Our target was a MarR-type helix-turn-helix domain-containing protein from Actinomycetes, and the sequence used may be just one domain of it. The site took in two helices, the loops that follow them, and part of the C-terminal tail.

Here is the target: MRGTSLTEAQRRVLAVLSHGGLLSIDQISRDAELTRLRARTIVSALRGRGLVAPGVGIGSGRYRITSSGLARARVRAA

And here is the nanobody we started from: DVQLQESGGGLVQAGGSLRLSCAASGSFSSFLLTGWWRQAPGKEREFVARIARDGSTFLADSVKGRFTISIDSAENTLALQMNRLKPEDTAVYYCFAIGDDSYWGQGTQVTVSS

A model of the two together, with the target as the first chain:
Amino acid sequence: MRGTSLTEAQRRVLAVLSHGGLLSIDQISRDAELTRLRARTIVSALRGRGLVAPGVGIGSGRYRITSSGLARARVRAA
Amino acid sequence: DVQLQESGGGLVQAGGSLRLSCAASGSFSSFLLTGWWRQAPGKEREFVARIARDGSTFLADSVKGRFTISIDSAENTLALQMNRLKPEDTAVYYCFAIGDDSYWGQGTQVTVSS
Repeated sequence: MRGTSLTEAQRRVLAVLSHGGLLSIDQISRDAELTRLRARTIVSALRGRGLVAPGVGIGSGRYRITSSGLARARVRAA
Repeated sequence: DVQLQESGGGLVQAGGSLRLSCAASGSFSSFLLTGWWRQAPGKEREFVARIARDGSTFLADSVKGRFTISIDSAENTLALQMNRLKPEDTAVYYCFAIGDDSYWGQGTQVTVSS
């Protein structure tokens, strides 16, 4: 059985960020349909794993996906 | 499995307009986020625009004011209206859909001649 270390909600946040750009917690929570609290918690966890990083300037409140995060995002040709 | 099919690409003169469409095998309302990427030869892929299930939109700075993204619920299609096209808009355009998994289509070529 193949295991994954990411939860469904964590995968959704990575997928939302996989389109590029810098997103705030508000934008992430709206796009991923999570509460602000859950989105903040998930972003913190993904940062700890190196899959998400803060944007330009500490405290900007915006986040981006890293190259490691892109590799973990499940994006397929349809 | 989700299937996405882009259409509407082509050759257009600078200053012209094109409308891209993306059809999905399922309802667009089943996705959290849908949108468009593009990739020019020799360059990294570039985000263009996305629309969320609640209707909110976000467009890249390079296309703001020229491109509009929308969903046609009656036709079940995602659209990208591209106005005032520039040669630097030349690329293959891919629609994408994000849900439990993320998908994108085969792409449609847009070429803007000067």

Residues are numbered straight along each chain, with no antibody numbering scheme. Every structure and outcome here was predicted by a model rather than measured, and real binding may differ.

In the starting complex, the binder's CDR1 lay against target residues R12, D31 and E33, while CDR2 formed salt bridges with the target's R30, D31 and E33. Binder F47 and F96 rested on target H19, and the end of CDR3 and the framework after it ran along the target's tail. Each variant was made from the best design so far, which I'll call the baseline, and compared with it. Every swap was in the binder.

We began in CDR2 with D54S, replacing an aspartate that formed a salt bridge with target R30. The variant came out ahead in the prediction and became the baseline. The serine lay against R30 and hydrogen-bonded to target D31, and the whole binder shifted. Binder L32 reached target A32, binder F47 reached target G20, and binder W37 gained a hydrogen bond to target H19. Meanwhile, binder L4, I98 and D101 lost their respective interactions with target A78, A15 and R76. Removing a negative charge near D31 may have helped, though with so much moving, the cause was hard to pin down.

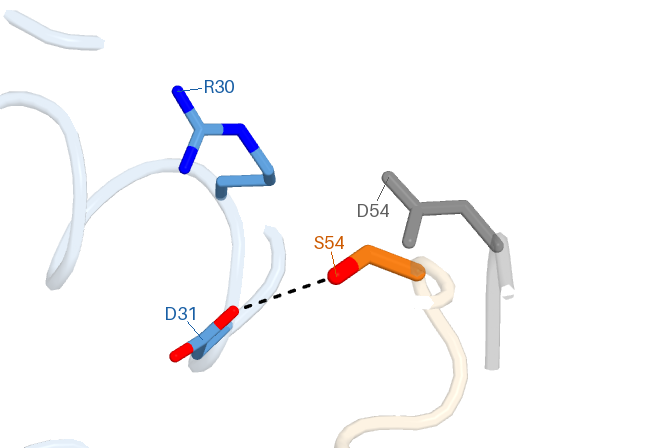
D54S beside target R30 and D31, with the old side chain in gray, the new one in orange and the target's residues in blue. Dashes in these pictures mark polar contacts in a single prediction; the discussion ignores those that don't recur across predictions.

Next came I98H in CDR3, where the isoleucine now leaned on target H19. Predicted binding was stronger, and the swap was kept. The histidine settled against target A15, and binder L33 picked up contacts with target A15 and V16. The benefit may have come from a closer fit along this nonpolar stretch of helix.

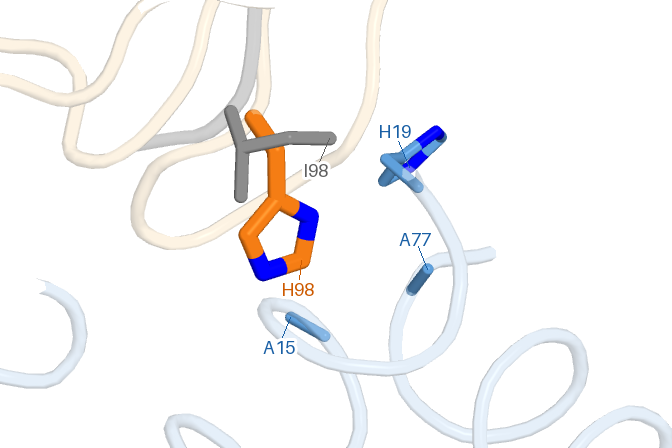
I98H with target A15, H19 and A77.

Further along CDR3, S102E replaced a serine that by this point had no consistent contact with the target. By the model, this variant was more likely to bind, so it became the baseline. The glutamate made a hydrogen bond to target H19. A carboxylate is a good partner for a histidine ring, and the longer side chain probably bridged a gap that serine could not.

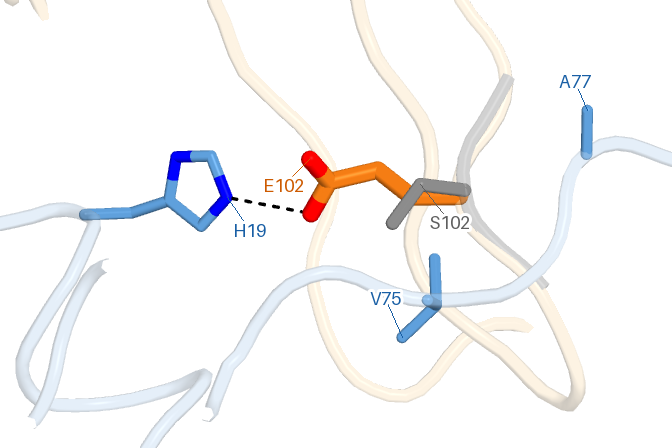
S102E with target H19, V75 and A77.

D100R reversed the charge of a CDR3 aspartate that also lacked a regular partner on the target. The prediction hardly moved, and the baseline stayed. The arginine found no partner either, which suggested that charge mattered little at this spot.

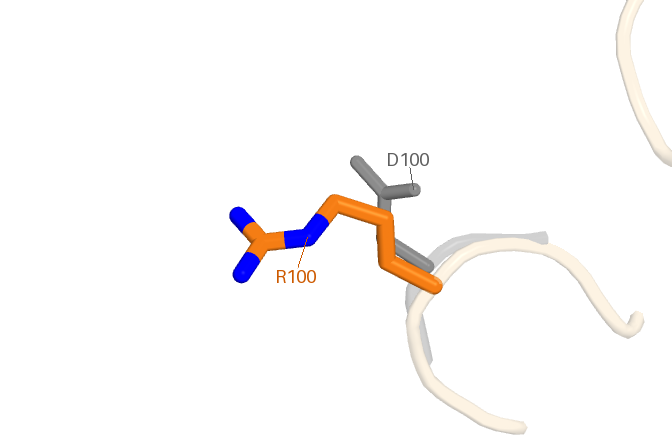
D100R, with no target residue near enough to be drawn.

Over in CDR1, L32G removed a leucine side chain that nestled against target R12, A32 and E33. This one came out behind in the prediction and was dropped. The glycine only grazed target D31, and a new contact between binder L33 and target H19 evidently did not make up the difference. The likely cost was the lost packing, perhaps along with a floppier loop.

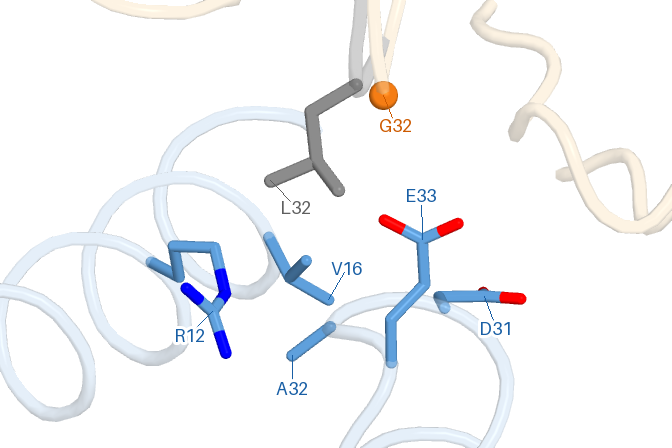
L32G among target R12, V16, D31, A32 and E33.

Back in CDR3, D101Y put an aromatic ring in place of an aspartate that just brushed target R76. Predicted binding was about the same, so the aspartate stayed. The tyrosine did lie along target R76, A77 and A78, so here added contact brought no clear gain. One possible reason is that chain ends are often mobile and offer little reward for packing against them.

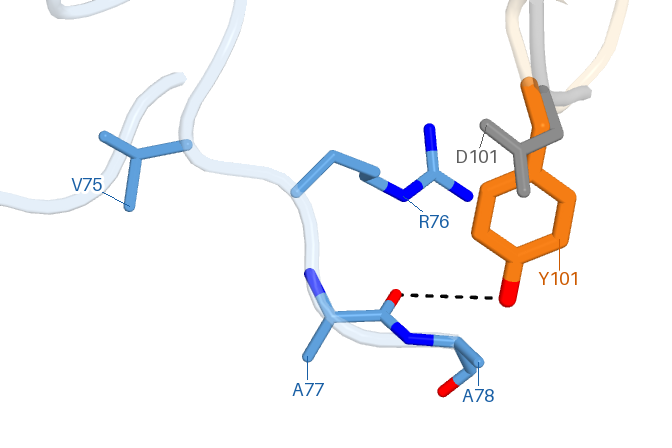
D101Y beside target V75, R76, A77 and A78.

With S56F, the residue replaced was a CDR2 serine that hydrogen-bonded to target D31. The variant came out level with the baseline in the prediction and was not kept. The phenylalanine rested on target R30, but the serine's hydrogen bond was gone, as was the one from binder S54 to D31. New packing and lost polar contacts may have roughly cancelled.

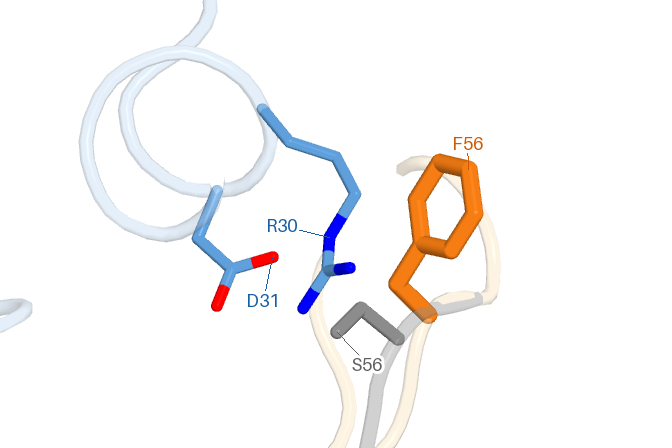
S56F with target R30 and D31.

Then D101R placed a positive charge where the aspartate skimmed target R76. By the model, it was neither more nor less likely to bind, and the baseline held. The arginine made no lasting contact. Had the aspartate's attraction to R76 still mattered, we would have expected a penalty for reversing the charge.

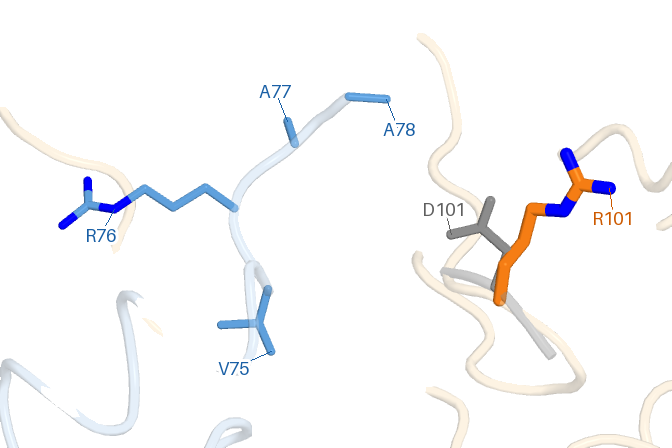
D101R near target V75, R76, A77 and A78.

F58V shrank a CDR2 phenylalanine that sat against G20 and L23 in a target loop. Predicted binding was stronger, and valine was carried forward. Yet the valine scarcely reached either residue, so the contacts did not explain the gain. Perhaps the ring had crowded the loop, or the branched valine better suited the binder's own strand, but those are guesses.

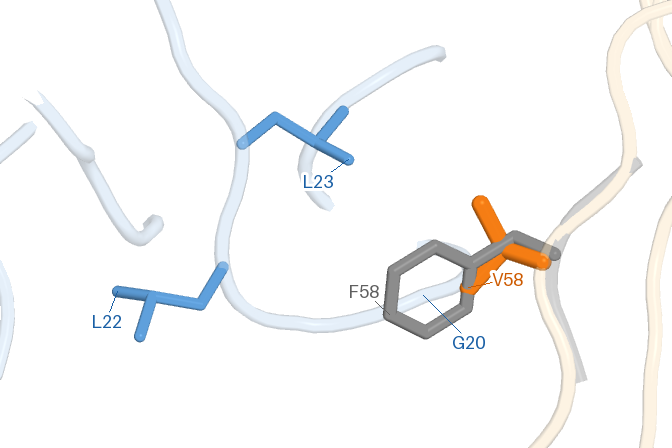
F58V beside target G20, L22 and L23.

L32E introduced a negative charge in place of the leucine that touched target R12, A32 and E33. The variant fell far behind in the prediction and was discarded. The glutamate stayed against R12 and even formed a salt bridge with it, but no longer touched A32 or E33. Target D31 and E33 were both close by, so repulsion from those acids, together with the loss of nonpolar packing, plausibly outweighed the salt bridge.

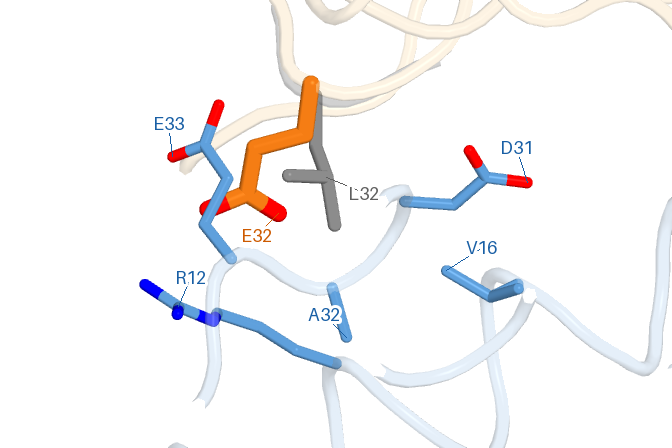
L32E among target R12, V16, D31, A32 and E33.

At the base of CDR3, F96L replaced a phenylalanine that pressed on target H19. The model made this variant less likely to bind, and the phenylalanine stayed. Leucine still touched H19, but binder W104 no longer did. The flat aromatic ring may have been both a better surface for the histidine and a support for the neighboring tryptophan.

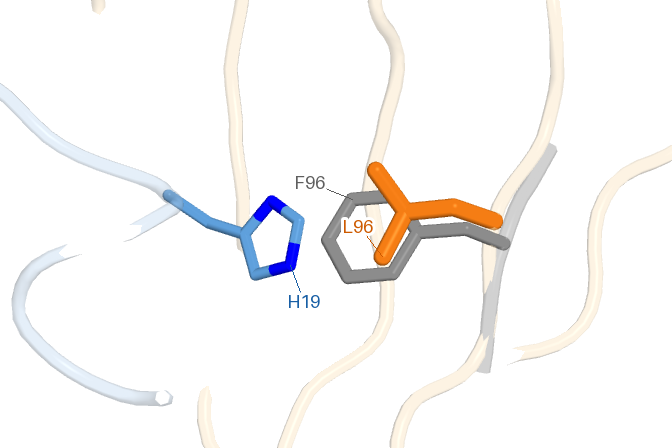
F96L with target H19.

L32Q offered a neutral, polar side chain where leucine met target R12, A32 and E33. Predicted binding was weaker, so the baseline was unchanged. The glutamine lay against R12 and hydrogen-bonded to its backbone, but let go of A32 and E33. Binder D100 also ended up near the like-charged target E8. Glycine, glutamate and glutamine had now all lost the same packing, which pointed to a need for nonpolar bulk here, with an extra penalty for negative charge.

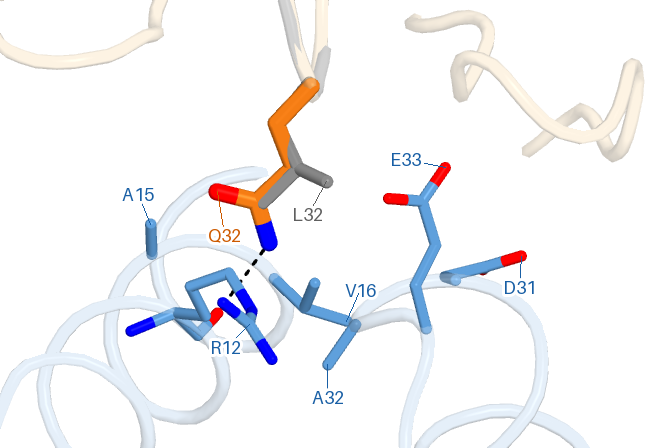
L32Q among target R12, A15, V16, D31, A32 and E33.

S54V changed the serine introduced earlier, which touched target R30 and hydrogen-bonded to target D31. The prediction was essentially a tie, and serine was retained. Valine gave up the hydrogen bond and sat against target R30 and E33. That suggested the earlier gain at this position owed more to removing the aspartate than to the serine's hydroxyl, although valine's new contact could also have compensated.

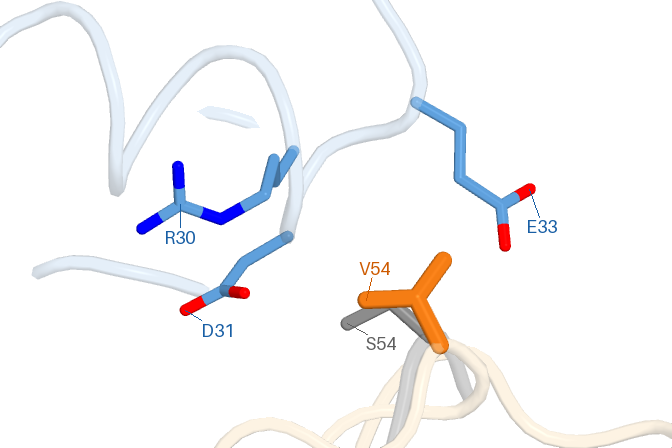
S54V with target R30, D31 and E33.

Also in CDR2, T57I replaced a threonine that had no settled contact with the target. Predicted binding stayed much as it was, and the swap was left behind. The isoleucine did not engage the target either, presumably because this position faced away. Binder R53 came near target R12, another positive charge, without an evident net cost.

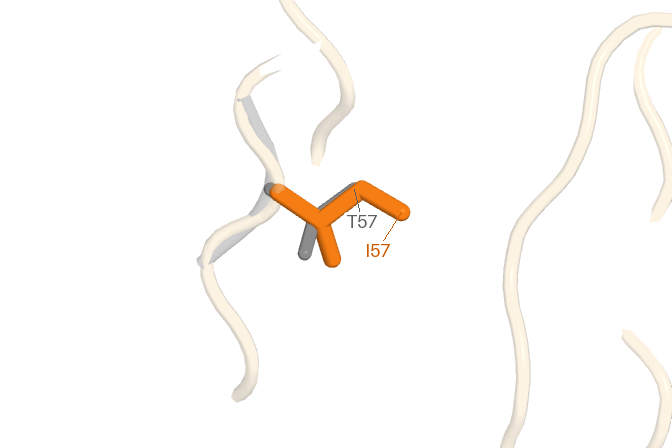
T57I, with no target residue within drawing range.

D101E kept the charge but lengthened the side chain that lightly touched target R76. It came out neither ahead nor behind in the prediction, and the baseline stood. The glutamate had no persistent contact with the target. With aromatic, positive and negative replacements all faring alike, this position appeared to contribute little.

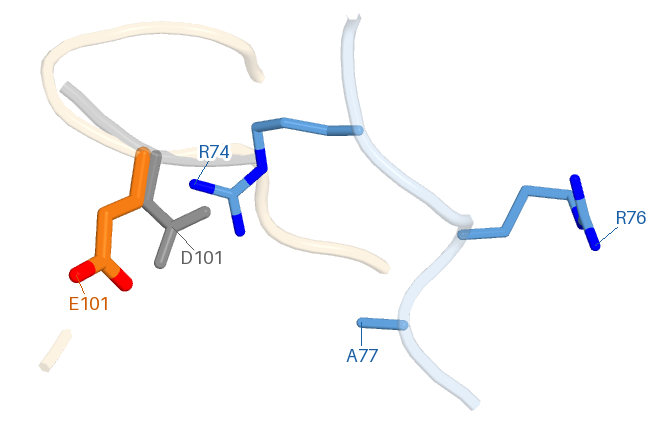
D101E near target R74, R76 and A77.

R50Q replaced a CDR2 arginine that lay against target H19, hydrogen-bonded to its backbone and formed a salt bridge with target D31. By the model, the variant was far less likely to bind, and the arginine stayed. Glutamine still touched H19 and found a hydrogen bond to the backbone of target V16, but the salt bridge was gone and the binder shifted. Binder L33 came off V16, binder W37 lost its hydrogen bond to H19, and binder F47 left target G20. Arginine's length and charge had probably tied two parts of the site together and held the other contacts in register.

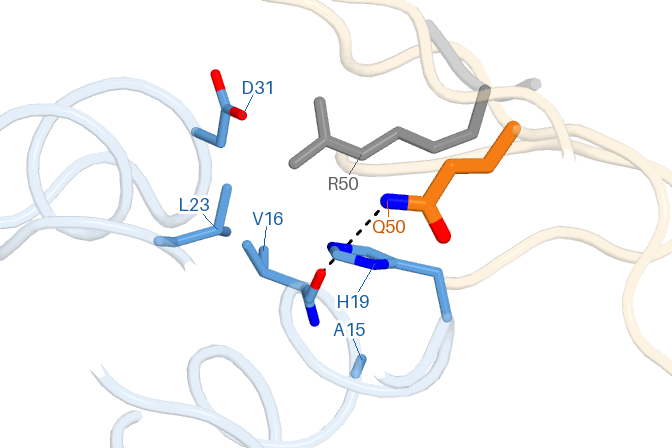
R50Q among target A15, V16, H19, L23 and D31.

The best design overall was therefore D54S+F58V+I98H+S102E. It came out far ahead of the starting nanobody in the prediction, and the model was confident in its interface.

Here is its sequence: DVQLQESGGGLVQAGGSLRLSCAASGSFSSFLLTGWWRQAPGKEREFVARIARSGSTVLADSVKGRFTISIDSAENTLALQMNRLKPEDTAVYYCFAHGDDEYWGQGTQVTVSS

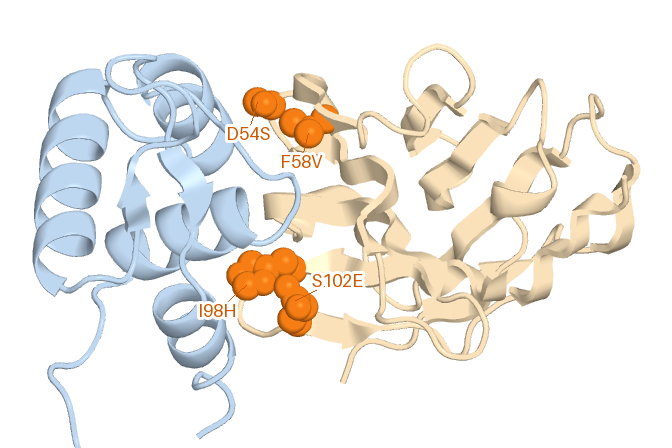
The whole final complex, with the target in pale blue, the binder in pale orange and the side chains that differ from the start as orange spheres.

So what did this target want from a binder? The predictions favored one that surrounded target H19, with aromatic side chains at binder W37, F47, F96 and W104 and a hydrogen bond from binder E102. Of those aromatics only F96 was swapped, and leucine fell short. They favored a long, positive arginine at binder position 50, spanning target H19 and D31, and a nonpolar leucine at position 32, against target R12, A32 and E33. Binder H98 and L33 covered the target's A15 and V16 patch, and binder R53, which was never varied, paired with target E33. Small, uncharged side chains suited binder position 54, and valine was preferred to phenylalanine at 58.

The predictions argued against an acid at binder position 32 or 54, near the target's D31 and E33, even when it made a salt bridge with a nearby arginine. They also argued against trading L32 for glycine or a polar residue, and strongly against giving up R50. The swaps tried at binder positions 56, 57, 100 and 101 made little difference, including the one that added contact with the tail. What the predictions favored most was a close fit around target H19, with the arginine bridge to D31 and the leucine beside R12 left intact.